# Fitting a minibinder to alpha-ribazole phosphatase

This site on bacterial alpha-ribazole phosphatase poses a mixed chemical problem. Aromatic and aliphatic side chains lie among charged residues and loop backbone, so a binder has to cover greasy surface without stranding polar groups that give up their water.

Target sequence: MEIYVIRHTQVDVKSGTCYGQSEVALKSSFKEEAQRIKSELNVDFDIVFVSPFSRCTLLAEELGYSKYNKDKRLCELNFGQWELKEWANINVSEIDKWSKDIVNLRLPDGENLNDLYNRVSDFMNELIKKDYEKVLIITHAGVIRCLWAYLLEFPLKNLFRIPVDFGEIFSFSISKNKEMINIIRKS

Starting binder, 69 residues: HREAVEALTKYRDGEISFAQLVRRLNKVVERDPSDENLRSMLDALQLIYKKNPEGLQGAVDLARFMFLN

Co-folded model of the target and the binder:
């Protein structure tokens, strides 16, 4: 199975604002960014999976996919009570506490990195058993980092070592048992 | 903000020291002294470096996430 994964385009959010499972506006450059992605994406897909957030669904539609499958397991990390807070409005003691255990510390009303990884890995374990040849996934940076951890089996504390740019295309091939994995990275 | 994220990335990757990170972030703060988020982030990183240096990587990663735009 060949899988192509796209991070959504740039968002119009004040720098230093926390967002994950919050709806945010796209930058005015959206159509130009989508056109660049489309020019790099010369593949006919059997199926398209999309995060249910509009920054992902609007990209799927702009790329010309009239039919796609929304899956909640492809949502970004839920930051809970930090959602839409600016850095200056988050208590430094909460940041310090979170920074000591980013993998296991669950934000109030939110997720930890284990929660994110578990739902992304559940999606992937289900997907790789299907008979699709070419799959597109349109999602978020945290999910893409979890896909790297799923493929390379590295500790989740190292997730942020994986750079993920807006509009980045990531591709790989994977067998039903994960025995054959070939990573192809295009930036 | 992009310059701030670049400096944070270089620190994470071991290309610059924490002292060099602080100097670079101070230059970005000085260009926009009204940016309370950027100033508060720099102050938090310095506090965490002094108090809990083991948590500094996590705080840098959060800053990179929140200031990437």
């Amino acid at each position: 199975m060949e899988i192509y994964v796209i991070r959504h385009t740039q968002v119009d959010v004040k720098s230093g604002t926390c967002y994950g499972q919050s709806e945010v506006a796209l930058k005015s450059s959206f159509k130009e960014e989508a056109q660049r992605i489309k020019s790099e994406l010369n593949v006919d897909f059997d199926i398209v999976f999309v995060s249910p957030f509009s920054r992902c669904t609007l990209l799927a539609e702009e790329l010309g996919y009239s039919k796609y499958n929304k899956d909640k397991r492809l949502c970004e990390l839920n930051f809970g009570q930090w959602e839409l807070k600016e850095w200056a409005n988050i208590n430094v003691s909460e940041i310090d506490k979170w920074s000591k255990d980013i993998v296991n510390l669950r934000l109030p009303d939110g997720e930890n990195l284990n929660d994110l990884y578990n739902r992304v890995s559940d999606f992937m374990n289900e997907l790789i058993k299907k008979d699709y040849e070419k799959v597109l996934i349109i999602t978020h940076a945290g999910v893409i980092r979890c896909l790297w951890a799923y493929l390379l089996e590295f500790p989740l504390k190292n997730l942020f070592r994986i750079p993920v740019d807006f509009g980045e295309i990531f591709s790989f091939s994977i067998s039903k048992n994960k025995e054959m994995i070939n990573i192809i990275r295009k930036s | 903000h992009r310059e701030a994220v670049e400096a944070l990335t270089k620190y994470r990757d071991g290309e610059i020291s924490f002292a060099q990170l602080v100097r670079r972030l101070n230059k970005v703060v000085e260009r926009d002294p009204s940016d309370e988020n950027l100033r508060s982030m720099l102050d938090a990183l310095q506090l965490i470096y002094k108090k809990n240096p083991e948590g500094l990587q996590g705080a840098v990663d959060l800053a990179r996430f929140m200031f990437l735009n």

All structures and binding effects here come from computational prediction, with no laboratory testing. Substitutions are always in the binder, and each mutant is compared with its parent, the best design so far.

## Mutant 1: positions 41 and 52

For the mutant with M to F at position 41 and N to S at position 52, binding probably deteriorates sharply. In the parent, M41 in helix 3 lies against target W87, while loop residue N52 hydrogen-bonds to target D96 and touches target K100. The mutant has no reliable pose. A rigid ring may crowd the tryptophan, or serine may fall short of the aspartate.

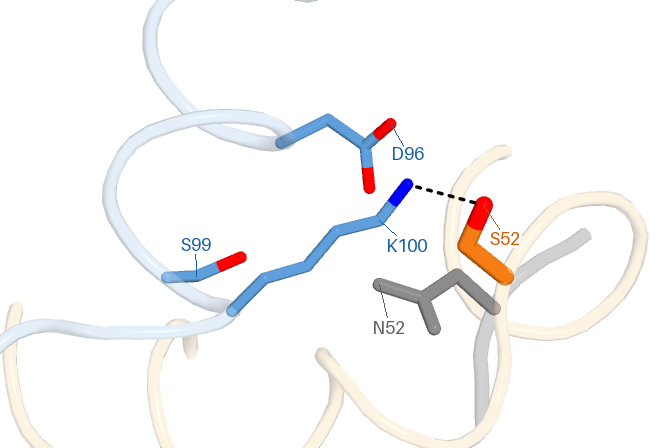
N to S at position 52 near target D96, S99 and K100, with the old side chain gray, the new one orange and target residues blue. These views use one predicted model apiece and draw its polar contacts as dashes; the text goes by what most predictions agree on, which may be fewer bonds.

## Mutant 2: positions 37 and 68

Per the model, N to Q at position 37 with L to M at position 68 leaves affinity about the same. Q37 in helix 3 keeps hydrogen bonds to target E86 and the backbone of target W87 and A88, but drops the one to target S15. M68, in the tail, loses leucine's contact with target F166. The longer amide seems an adequate stand-in, but the parent stays.

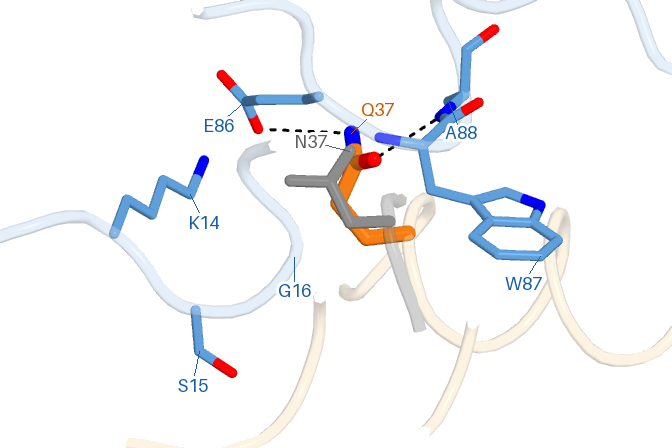
N to Q at position 37, with target S15, E86, W87 and A88.

## Mutant 3: position 55

Looking at G to S at position 55, the predicted verdict is favorable. Glycine, early in helix 4, offers only a backbone hydrogen bond to target S99. Serine rests against that residue and hydrogen-bonds to target D96, including its backbone. A small hydroxyl suits a carboxylate neighbor, which likely explains the gain. This becomes the parent.

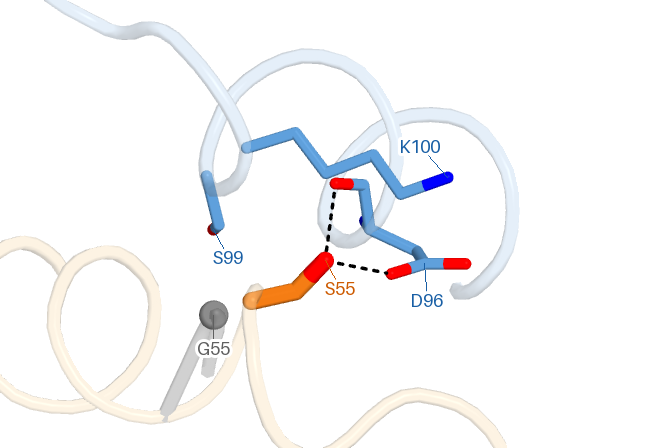
G to S at position 55, with target D96, S99 and K100.

## Mutant 4: positions 52 and 67

If N to Q at position 52 and F to Y at position 67 are engineered in, the target is expected to find a far looser partner. The parent's N52 hydrogen-bonds to target D96, and its F67 in helix 4 sits against target S15, G16 and W87. No credible pose emerges for the mutant. Either the longer amide or the added hydroxyl could be a poor fit.

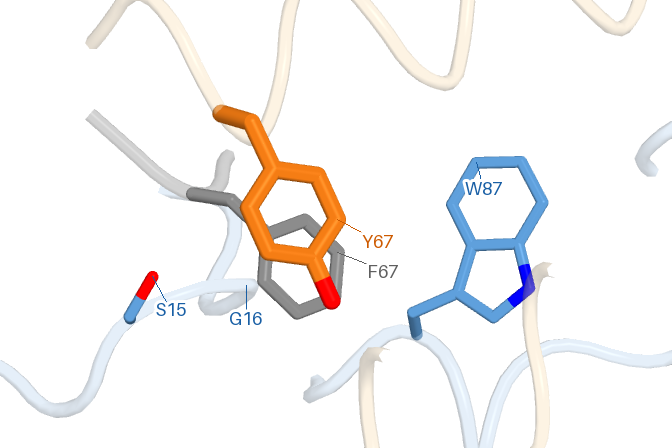
F to Y at position 67, with target S15, G16 and W87.

## Mutant 5: position 66

Consider M to L at position 66, which is predicted to worsen binding greatly. M66 in helix 4 lies along target G16, T17 and C18 and reaches target W87. Leucine keeps the loop contacts and the backbone hydrogen bond to target G16, but misses the tryptophan. Methionine's long, unbranched chain probably matters more than hydrophobicity alone.

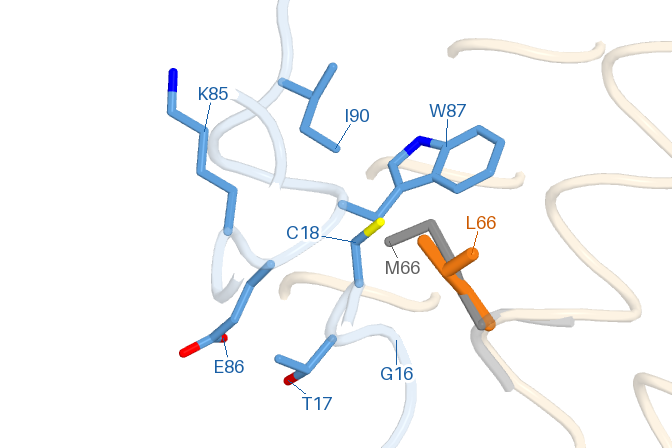
M to L at position 66, with target G16, T17, C18 and W87.

## Mutant 6: positions 36 and 65

With E to T at position 36 and F to Q at position 65, computed affinity comes out about even. Either residue at 36 only grazes target A88. At 65, in helix 4, packing on target F79 gives way to a hydrogen bond with target R145, possibly a fair exchange. Neither substitution is kept.

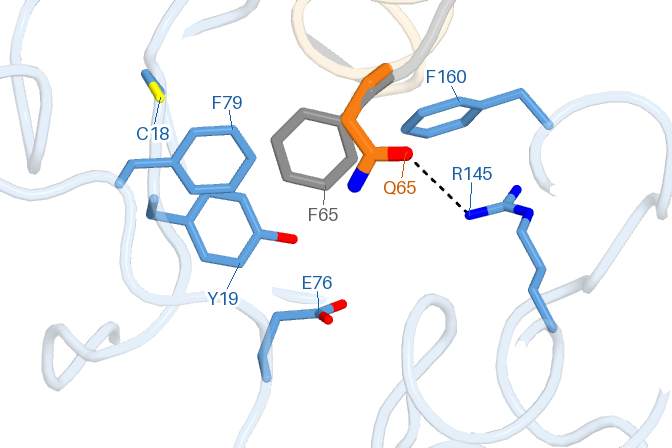
F to Q at position 65, with target Y19, F79, R145 and F160.

## Mutant 7: positions 54 and 67

For E to S at position 54 with F to A at position 67, binding probably deteriorates badly. Serine gives up the salt bridge from E54, in helix 4, to target K100. Alanine merely brushes target S15, where phenylalanine also covered target G16 and W87. Both losses are plausible causes, and this mutant cannot separate them.

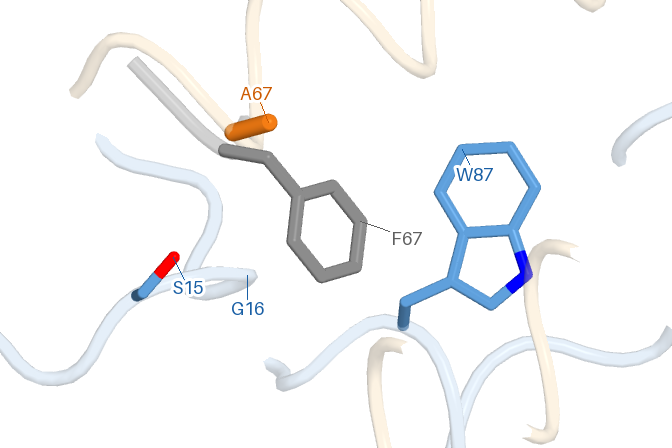
F to A at position 67, with target S15, G16 and W87.

## Mutant 8: positions 37 and 63

Per the model, N to S at position 37 with A to F at position 63 lowers affinity steeply, leaving no dependable pose. The parent's N37 hydrogen-bonds to target E86 and the backbone of target S15 and A88, a span serine may be too short for. A63 in helix 4 already touches target W87, so a ring may have no room.

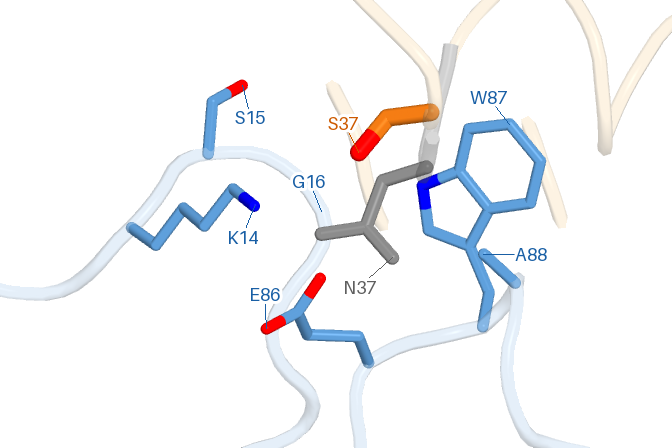
N to S at position 37, with target S15, E86, W87 and A88.

## Mutant 9: positions 1 and 65

Looking at H to N at position 1 with F to Y at position 65, the modelled verdict is favorable. The binder's N-terminal residue goes from touching target S15 to making a backbone hydrogen bond with it. Y65 keeps the packing on target F79 and adds a hydrogen bond to the backbone of target Y19. Either could help, and both enter the parent.

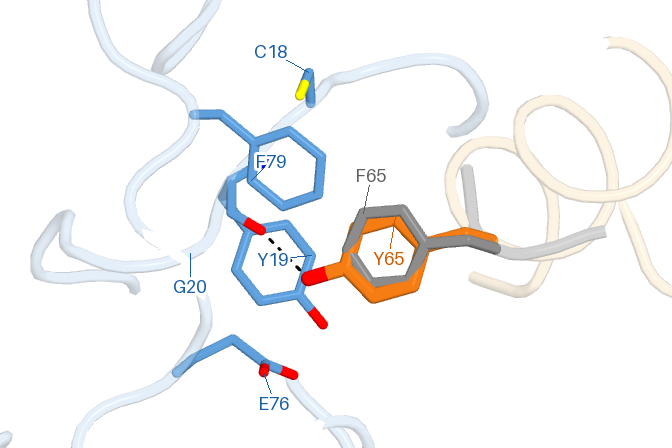
F to Y at position 65, with target Y19, E76 and F79.

## Mutant 10: position 64

With R to V at position 64 engineered in, the target should find a looser partner, by prediction. R64 only skims target F160 and valine makes no lasting contact, so direct contacts explain little. Binder F67 loses its backbone hydrogen bond to target S15, and binder L68 leaves target F166. Valine, a weak helix former, may disturb the end of helix 4.

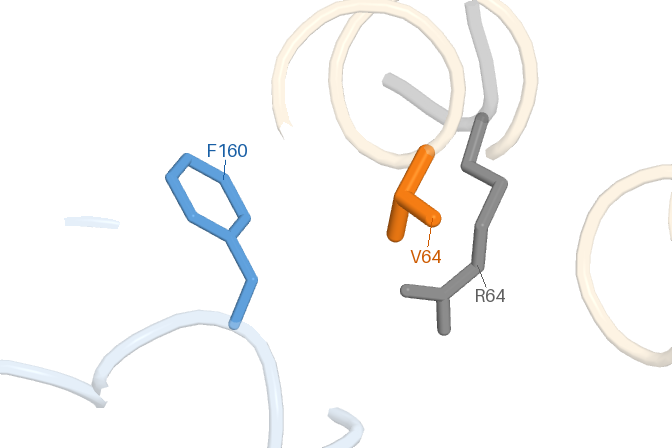
R to V at position 64, beside target F160.

## Mutant 11: positions 59 and 69

Consider A to L at position 59 with N to R at position 69, a pair predicted to worsen binding markedly. L59 in helix 4 reaches target W87 but loses the backbone hydrogen bond to target S99. The terminal R69 trades a backbone bond with target S15 for contacts with target Y19 and F166, and brings positive charge close to target R7. Repulsion or crowding may outweigh the new packing.

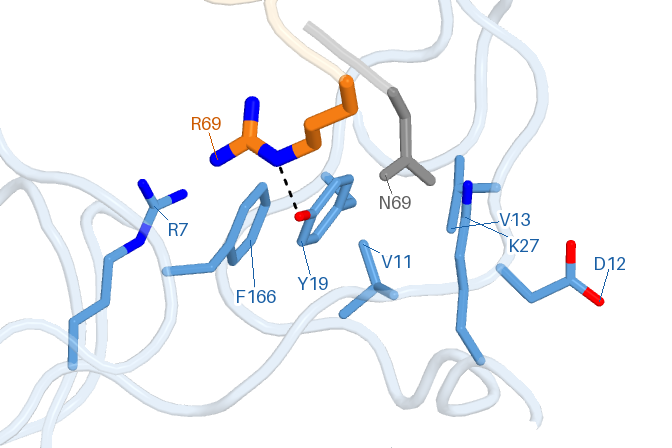
N to R at position 69, with target R7, Y19 and F166.

## Mutant 12: positions 40 and 52

With S to V at position 40 and N to R at position 52, predicted affinity comes out far behind, with no trustworthy pose. In the parent, S40 in helix 3 meets target A88, and N52 bonds to target D96. Arginine could pair with aspartate in principle, but may be too long here. Alternatively, valine may crowd the alanine.

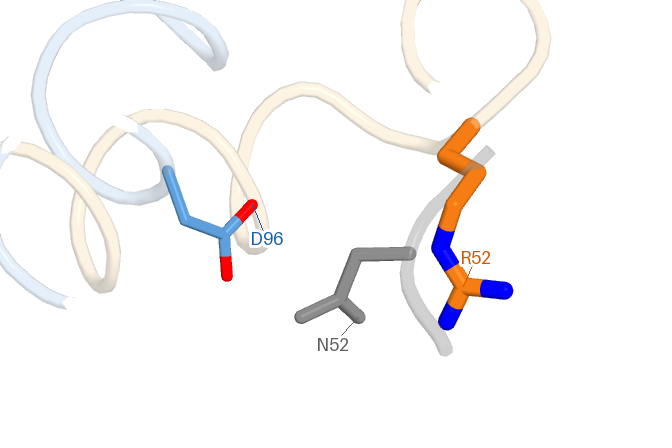
N to R at position 52 near target D96, with the mutant laid onto the parent's pose.

## Mutant 13: positions 65 and 68

For Y to L at position 65 with L to Q at position 68, binding probably improves. L65 abandons target Y19 and F79 and settles against target F160. Q68 keeps the contact with target F166 and adds a hydrogen bond to target R7, since a neutral amide can accept one from arginine without repulsion. The credit cannot be divided, and both are carried forward.

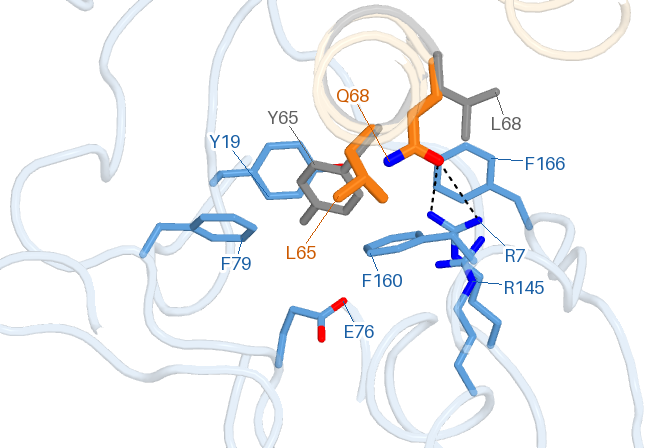
Y to L at position 65 and L to Q at position 68, with target R7, F79, F160 and F166.

## Mutant 14: position 66

Per the model, M to T at position 66 lowers affinity. Threonine retains the contacts with target G16, T17 and C18, but replaces packing on target W87 with a hydrogen bond. As with leucine, a shorter, branched side chain seems unable to cover the tryptophan as methionine does.

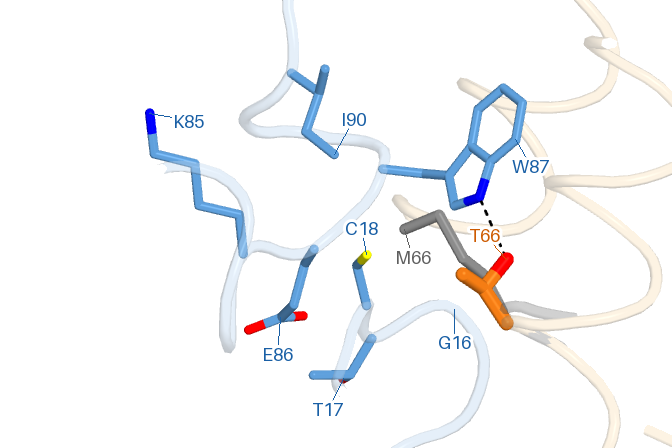
M to T at position 66, with target G16, T17, C18 and W87.

## Mutant 15: positions 12 and 44

Looking at R to F at position 12 with A to L at position 44, the computed verdict is unfavorable. F12 in helix 1 removes a like-charge pairing with target R161, but also the hydrogen bond to the backbone of target F160. L44 extends from target W87 to V92 and I95, while binder N37 and I48 lose contacts. The extra bulk may shift helix 3.

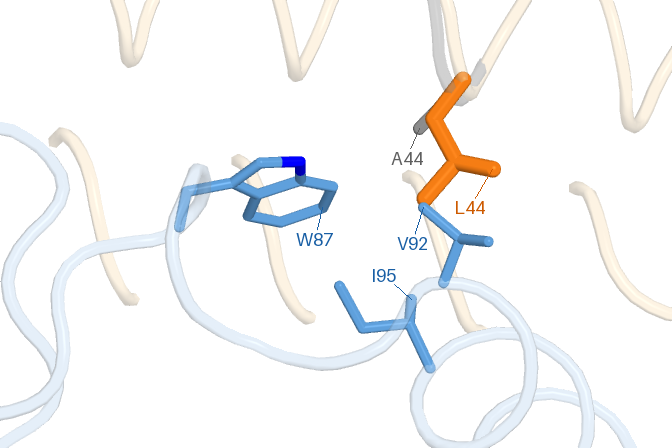
A to L at position 44, with target W87, V92 and I95.

## Mutant 16: positions 43 and 47

If D to Q at position 43 and L to I at position 47 are engineered in, the target is expected to find an essentially unchanged partner. Both sit in helix 3. Position 43 makes no sustained contact either way, and isoleucine meets target V92 as leucine does. The parent stands.

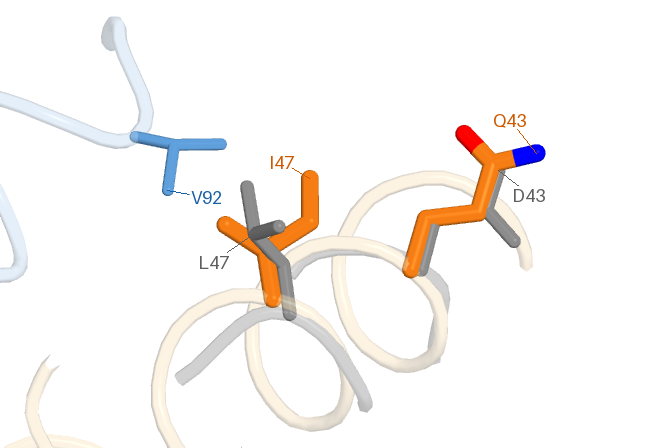
L to I at position 47 and D to Q at position 43, with target V92.

## What this target wants

The best design is mutant 13, which has a confident modelled interface and is predicted to bind far better than the start. It carries H to N at position 1, G to S at 55, F to L at 65 and L to Q at 68.

Final sequence: NREAVEALTKYRDGEISFAQLVRRLNKVVERDPSDENLRSMLDALQLIYKKNPESLQGAVDLARLMFQN

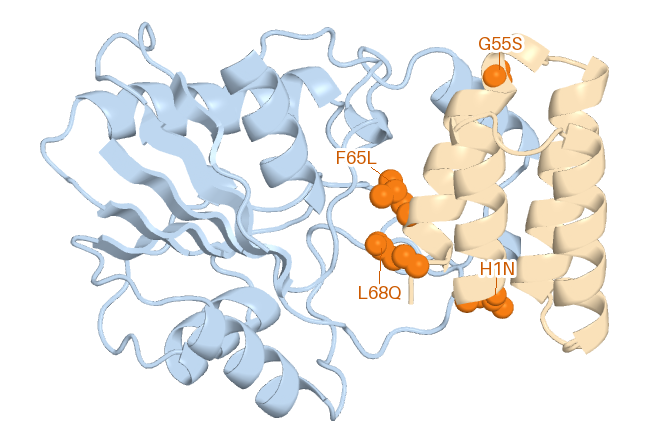
The final complex, with the target pale blue, the binder pale orange and side chains that differ from the start as orange spheres.

The predictions favor close nonpolar packing around target W87, supplied by binder M41, A44, L62, A63, M66 and F67. Methionine at 66 has the most direct support, since both replacements tested alone do worse.

Around that core, they favor neutral hydrogen-bonding side chains: serine at 55 and asparagine at 52 for target D96, an amide at 37 for target E86 and nearby backbone, and glutamine at 68 for target R7. Only the serine's benefit is isolated. Position 65 accepts varied chemistry, and 36, 43 and 47 tolerate the substitutions tried.

The predictions argue against branched residues at 66 and valine at 64. With less certainty, because these changes came in pairs, they also discourage extra bulk at 44, 59 or 63, replacing N52 or F67, and placing positive charge beside target R7.